The target is a bacterial diaminopimelate epimerase.

Target sequence: MIKFTKMSASGNDFVVIDNREKQILDTGSWMLDFVRKVCKRKMGIGADGVLLIESSSKADFKMRVFNPDGGEVEMCGNGARCVALYESKVSLGDLESPRDERQGPPKDKPTGQAKSKVQGRNPKPETRNPKLKIETRAGILEAEVASGDRVKIKMGEPTDTRLNFNLLVDNKEYKVHSINTGVPHVVLFTEDLEKAKVKEIGKKIRYHQKFAPAGTNVNFIKVRDKDSLDIRTYERGVEDETLACGTGACASAIVSHLLGRTKSPTKMYTKSGSILTIYFDSSDAKITNLYLEGDAEIIYQGELV

Starting binder sequence: KLPYNPDELDKIVEPLQILLYRLKKTDDPEEKRRIKEEMRRLLEEYEKEASKYEAEEEEEEEVESVIRAYRKLIR

Predicted complex (target, then binder):
Amino acid sequence: MIKFTKMSASGNDFVVIDNREKQILDTGSWMLDFVRKVCKRKMGIGADGVLLIESSSKADFKMRVFNPDGGEVEMCGNGARCVALYESKVSLGDLESPRDERQGPPKDKPTGQAKSKVQGRNPKPETRNPKLKIETRAGILEAEVASGDRVKIKMGEPTDTRLNFNLLVDNKEYKVHSINTGVPHVVLFTEDLEKAKVKEIGKKIRYHQKFAPAGTNVNFIKVRDKDSLDIRTYERGVEDETLACGTGACASAIVSHLLGRTKSPTKMYTKSGSILTIYFDSSDAKITNLYLEGDAEIIYQGELV
Amino acid sequence: KLPYNPDELDKIVEPLQILLYRLKKTDDPEEKRRIKEEMRRLLEEYEKEASKYEAEEEEEEEVESVIRAYRKLIR
Repeated sequence: MIKFTKMSASGNDFVVIDNREKQILDTGSWMLDFVRKVCKRKMGIGADGVLLIESSSKADFKMRVFNPDGGEVEMCGNGARCVALYESKVSLGDLESPRDERQGPPKDKPTGQAKSKVQGRNPKPETRNPKLKIETRAGILEAEVASGDRVKIKMGEPTDTRLNFNLLVDNKEYKVHSINTGVPHVVLFTEDLEKAKVKEIGKKIRYHQKFAPAGTNVNFIKVRDKDSLDIRTYERGVEDETLACGTGACASAIVSHLLGRTKSPTKMYTKSGSILTIYFDSSDAKITNLYLEGDAEIIYQGELV
Repeated sequence: KLPYNPDELDKIVEPLQILLYRLKKTDDPEEKRRIKEEMRRLLEEYEKEASKYEAEEEEEEEVESVIRAYRKLIR
């Protein structure tokens, strides 16, 4: 029997398996077939991937990420928010009972035994807002659970910022900005985001020679007000518009701030329907303490037979 | 010489970037060799296309930068 937690973040769903108790012994070839089976919609649990939690000597725990084809990948930001939320709930004792319900305020008082344990002996540690370090194949990630269903991921400081330059695309000049938030991003403002030619113009900017050899991601943004933006992203590697791009949201929030259009924290209204919130400090045009905050949710827990 | 047209140059940059992605993903030495050979051919085509255009100093520097970047990657 393999115990799992079904979770989601920003429209991605995952089967989270806490393997610190060694529920799975062969995490190699057997794992590949297992991941394919459980991710299969209708025939398995159905998910965009499997997240395996392992012990770590370098961090609070290790996350391994498996795509639905069974291949292991180096990192997944939506997955990272899920495992951070999972670990936060385990650490607070909110998952001591596999069937404990999280409901509104008065329903979190279990009757009998649990009430005695909480009151009688040792108060829970004052770690209700723990900062977590997560070992991944891409390095150690810092996460913080902010509101119980929102998770902040610490991002690297941006580099290679260039504002207010022109690109010629299809005989039209576009005023654009560029910044690297871990990967290269172009940001451009549009007055009518719904009519923006994200696929057509995004592809041409993505491959534009100014961004050779690696190319760039392309973000189309509209200012909603002084602390929020609408965003649509053409994502390099996907080679299409995506529902949400975390590094693109960071890039857009920073560029918009540097141009005096918005302030931190910045709410990013994505095509996914999720809001990503970007936090940073700005002093002397230097951006520090960059965090990406997004949703995470525990959907249900179960056991595979 | 023709007026500078980056759109025609970008049509050559697109397959170069696609091949670069494939080059980084493959472990097969023979496939790496074939990809690099095709990238060299495209880079020659890029140089030829760029020579058709009357370019300002900044545009010439951009073209030179593209060539230099790809040459380092494909030796």

All structures and binding effects described here are computed predictions, not experimental measurements.

## Trial 1: L20M

The substitution L20M, in the binder's first helix, ranks worse than the starting design. Leucine rests against the target's P213, whereas the methionine variant cannot be placed on the target with confidence. A flexible, unbranched side chain may cover the proline ring less securely. The starting design remains the running best.

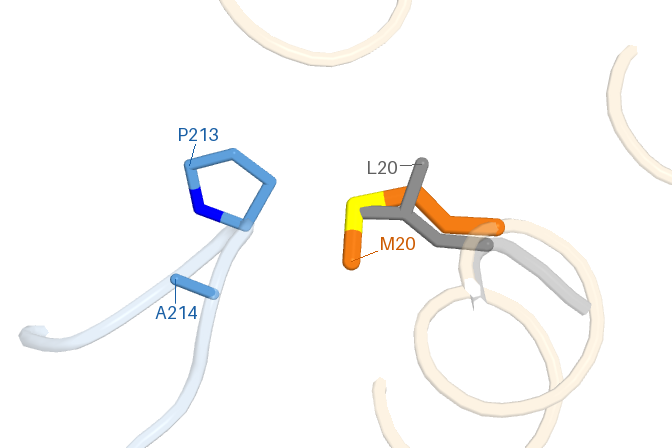
L20M near the target's P213 and A214, with the old side chain in gray, the new one in orange and target residues in blue. Throughout, dashed lines are the polar contacts of just the one model drawn; only those that persist from model to model count as bonds in the text.

## Trial 2: Y70F

With Y70F in the binder's third helix, predicted binding is stronger. Tyrosine lies against the target's A212 and P213 and hydrogen bonds to the P213 backbone. Phenylalanine gives up that bond but touches the same residues, which suggests that the hydroxyl does not repay the cost of taking it out of water. Y70F joins the running best.

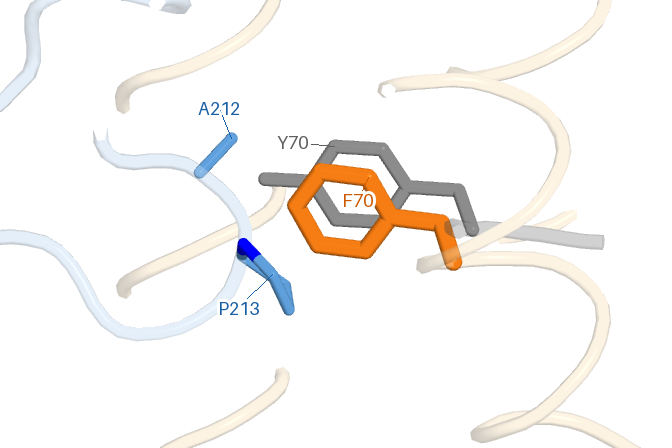
Y70F beside A212 and P213 of the target.

## Trial 3: E14W

E14W, in the first helix, is far inferior to the running best by the score. Glutamate forms a salt bridge with the target's K203 and leans on its Y207. Tryptophan replaces the negative charge with a bulky ring system, and no reliable binding arrangement emerges. Either the missing charge or the added bulk could be responsible, and the binder keeps E14.

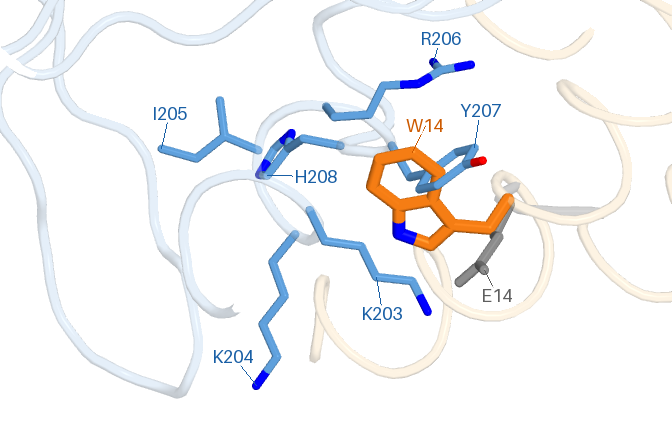
E14W laid onto the earlier design's pose, with target residues K203 through H208.

## Trial 4: V13N

One position earlier in the helix, V13N ranks far worse. Valine supplies a small nonpolar surface against the target's Q209. The asparagine variant has no dependable pose to inspect, but a polar amide may be a poor match for a spot suited to hydrocarbon. The substitution is dropped.

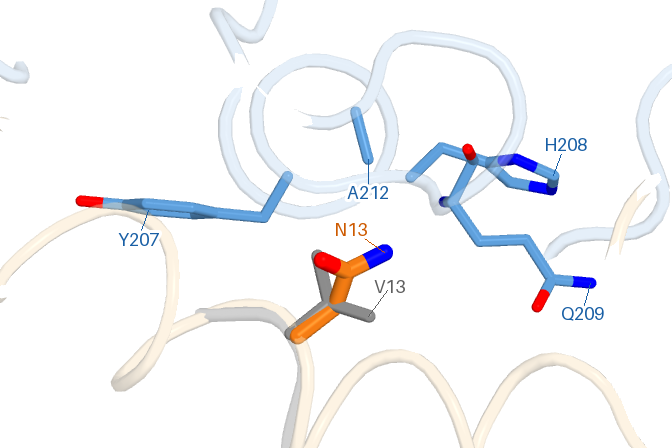
V13N among the target's Y207, H208, Q209 and A212.

## Trial 5: V13L

Predicted binding is far weaker with V13L. Leucine preserves the nonpolar character of the valine that meets the target's Q209, yet the binder's placement again becomes uncertain. Being hydrophobic is apparently not enough here, and the longer side chain may not fit the available space. Valine stays.

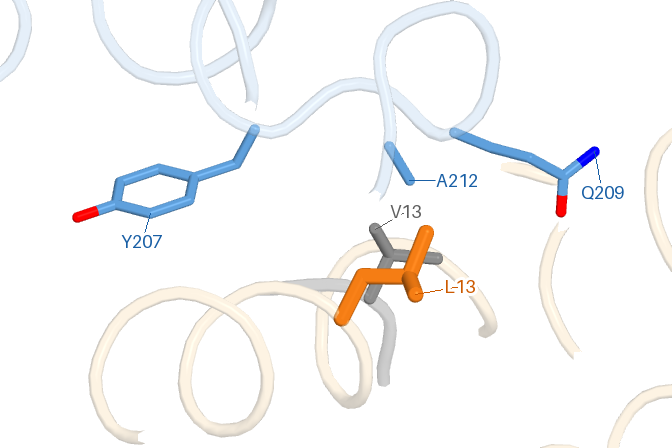
V13L with target residues Y207, Q209 and A212.

## Trial 6: L20Y

L20Y ranks better than the running best. Where leucine touches only the target's P213, tyrosine spreads across both P213 and A214. Nearby, the binder's Q17 gains a hydrogen bond to the backbone of target Y207, and the binder's Y21 now touches and hydrogen bonds to target R236. The binder's V66 loses contact with target A212.

A broad, rigid ring plausibly covers this loop better than leucine or methionine does, though the neighboring changes may also contribute. L20Y is carried forward alongside Y70F.

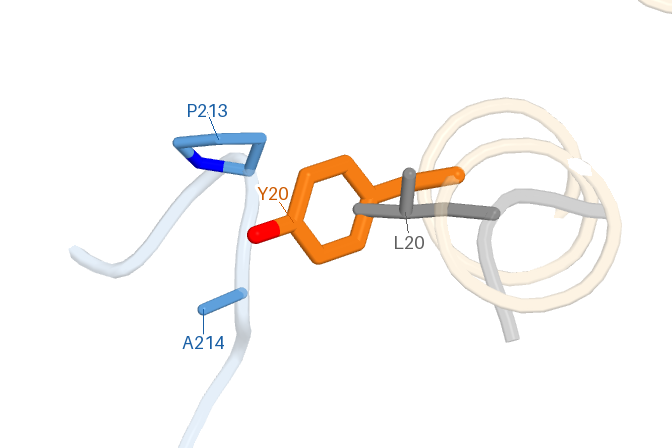
L20Y next to the target's P213 and A214.

## Trial 7: P6E

At the start of the first helix, P6E is inferior by the score. Proline sits against the target's L168. Glutamate leaves that contact, hydrogen bonds to the target's H208 and touches both H208 and Q209. The new interactions seem not to make up for proline's nonpolar contact, or perhaps for its rigid backbone, so the binder retains P6.

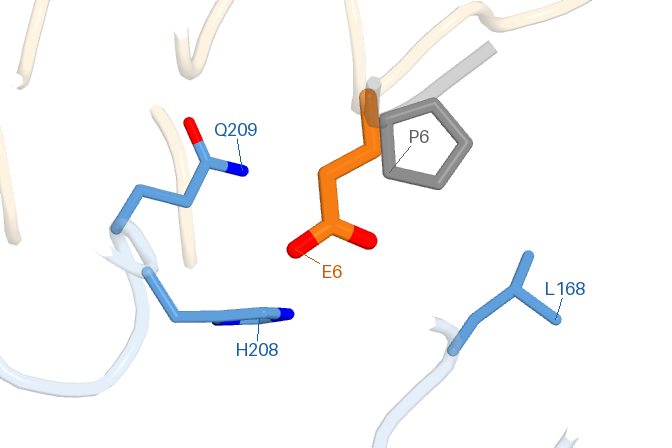
P6E with L168, H208 and Q209 of the target.

## Trial 8: E14D

E14D makes predicted binding far weaker. Aspartate carries the same charge as the glutamate that pairs with the target's K203, but it is one carbon shorter, and the variant finds no convincing position on the target. Charge alone therefore looks insufficient: the side chain probably needs glutamate's length to reach the lysine while lying along target Y207. The running best is unchanged.

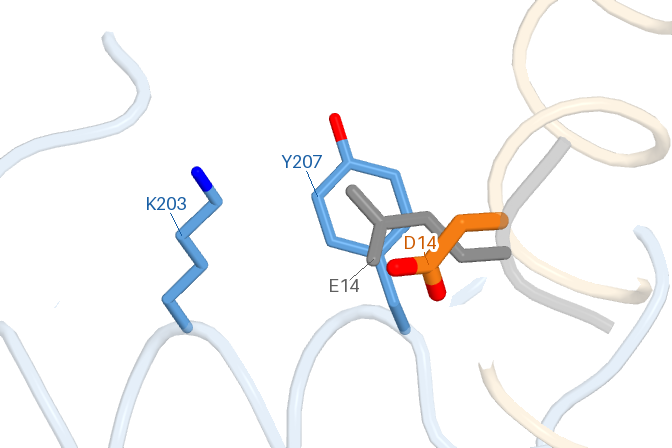
E14D near the target's K203 and Y207.

## Trial 9: D10N

D10N, in the first helix, is superior by the score. Aspartate and asparagine both touch the target's H208 and hydrogen bond to the backbone of its Q209. Elsewhere, the binder's N5 gains a hydrogen bond to target N171, while the binder's Q17 loses its bond to the backbone of target Y207.

The unchanged contacts at position 10 do not explain the gain, although a neutral amide may be easier to bury than a charged carboxylate. The running best now carries D10N/L20Y/Y70F.

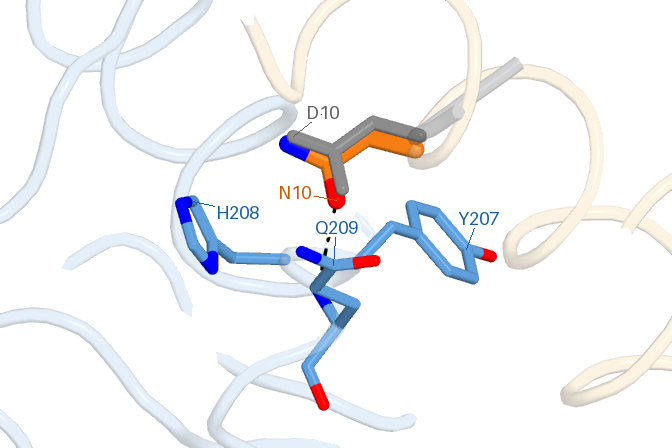
D10N alongside target residues Y207, H208 and Q209.

## Trial 10: E14D

Made this time on the design containing D10N, E14D ranks far worse. The salt bridge from position 14 to the target's K203 disappears and the binder shifts. Aspartate instead pairs with the target's R206 and touches and hydrogen bonds to its Y207, but also comes close to the negative charge of target E239.

In this pose the binder's D7 takes over target K203, and its N10 and V13 meet target Y207. Meanwhile, binder residues Y4, N5 and P6 lose their respective contacts with the target's Q209, N171 and L168. Charge repulsion and the loosened N-terminal end may outweigh the new interactions. Glutamate is kept.

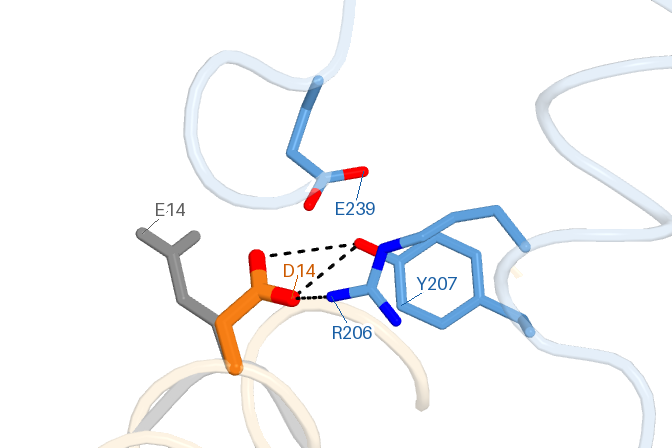
E14D with the old binder laid onto the new pose, showing the target's R206, Y207 and E239.

## Trial 11: Y21R

With Y21R in the first helix, predicted binding is far weaker. Tyrosine lies against the target's A214 and R236, hydrogen bonding to R236 and to the A214 backbone. The variant adopts a different pose, in which the new arginine touches the target's I2 and Q23. Losing the ring and bringing a positive charge toward target R236 could both disfavor the original arrangement. The binder keeps Y21.

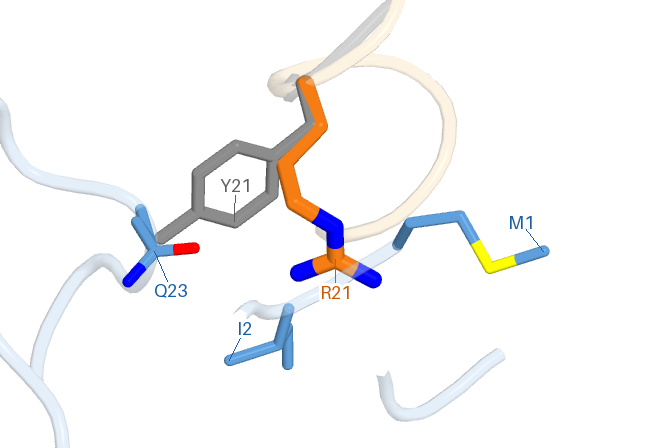
Y21R with the old binder laid onto the new pose, showing the target's M1, I2 and Q23.

## Trial 12: V13A

V13A ranks worse than the running best. Alanine still reaches the target's Q209, and the binder's Q17 even gains a contact with target A212 and a hydrogen bond to the backbone of target Y207. Alanine probably underfills a space that valine fits, a milder fault than leucine's extra length or asparagine's polarity. It is not carried forward.

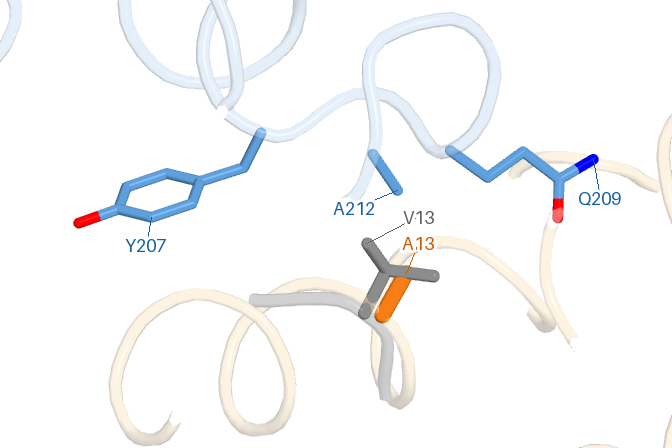
V13A amid the target's Y207, Q209 and A212.

## Trial 13: Q17M

Q17M, in the first helix, ranks about the same as the running best. Glutamine hydrogen bonds to the target's R206 and G215 backbone while touching its Y207 and P213. Methionine makes none of those bonds but nestles among target residues Y207, A212, P213 and G215. Wider packing appears to balance the lost polar interactions, and Q17 stays in the binder.

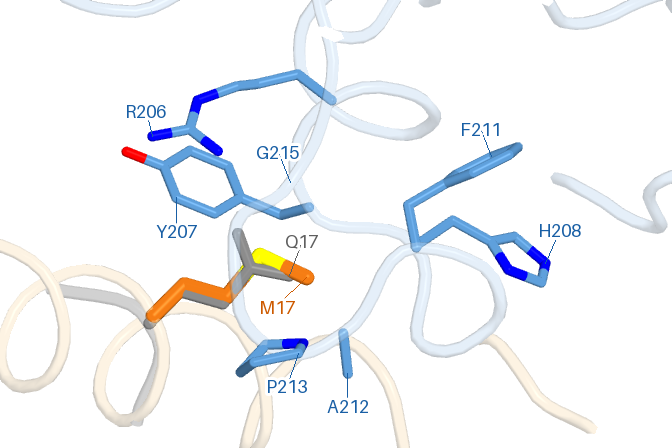
Q17M surrounded by target residues including R206, Y207, A212, P213 and G215.

## Trial 14: Y46H

In the second helix, Y46H is far inferior by the score. Tyrosine hydrogen bonds to the target's Q209, and with histidine there is no trustworthy model of the complex. Histidine can form hydrogen bonds too, but it may be too short to reach, or may support the binder's fold less well. The substitution is set aside.

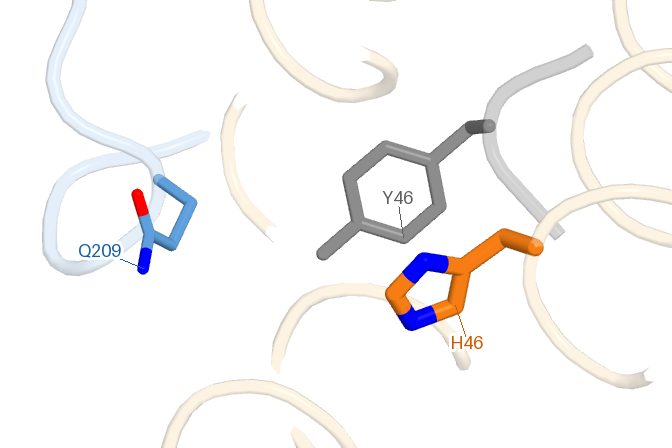
Y46H and the target's Q209.

## Trial 15: Y20F

Y20F leaves predicted binding essentially unchanged. Phenylalanine covers the target's P213 and A214 as tyrosine does, although the hydrogen bond between binder N5 and target N171 is lost. This suggests that the ring is what matters at position 20, with little contribution from the hydroxyl. The running best keeps tyrosine.

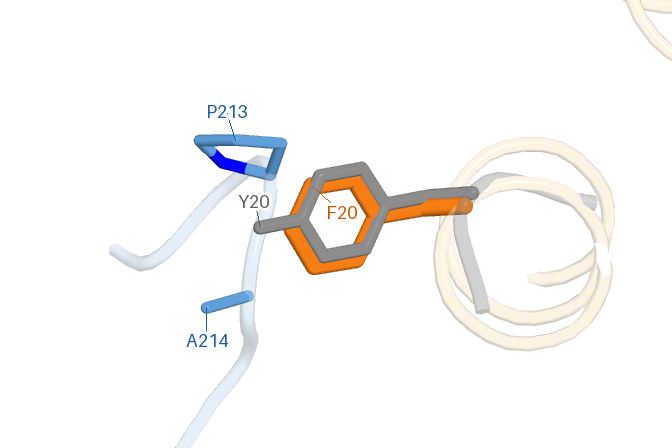
Y20F beside target residues P213 and A214.

## The final design

The overall best design carries D10N/L20Y/Y70F and ranks far better than the start.

Final binder sequence: KLPYNPDELNKIVEPLQILYYRLKKTDDPEEKRRIKEEMRRLLEEYEKEASKYEAEEEEEEEVESVIRAFRKLIR

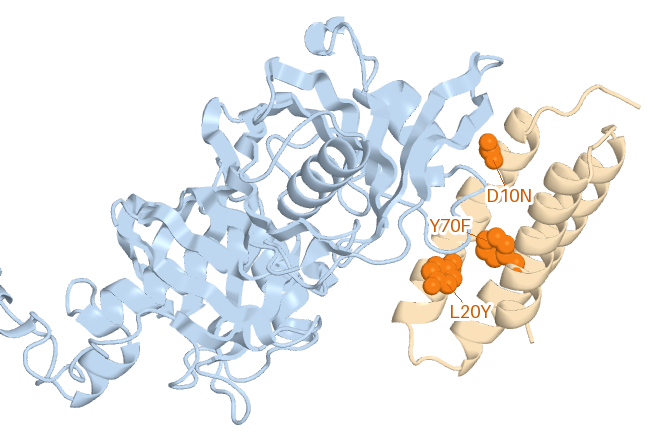
The whole final complex, with the target in pale blue, the binder in pale orange and the side chains changed by D10N/L20Y/Y70F as orange spheres.

## What this target wants from a binder

The predictions favor a binder that surrounds the target's Q209 and covers the loop from A212 to A214. Binder residues Y4, L9, N10, V13, Y46, E62 and V66 gather around that glutamine. Among the side chains tried there, neutral asparagine does best at position 10, compact valine at 13 and tyrosine at 46.

Over the target's P213 and its neighbors, the predictions favor aromatic rings on the binder: tyrosine or phenylalanine at 20, phenylalanine at 70, and tyrosine at 21, where it also meets target R236. Binder position 17 accepts either glutamine's hydrogen bonds or methionine's packing. Toward the edges of the site, the preferred residues are glutamate at 14, reaching target K203, and proline at 6, against target L168.

The changes to avoid, by these predictions, are a shorter acid or a bulky neutral ring at binder position 14, a larger, smaller or polar residue at 13, arginine at 21, histidine at 46, methionine at 20 and glutamate at 6. Added hydrogen bonds alone are a poor guide, since predicted binding here seems to depend more on each side chain's shape and reach.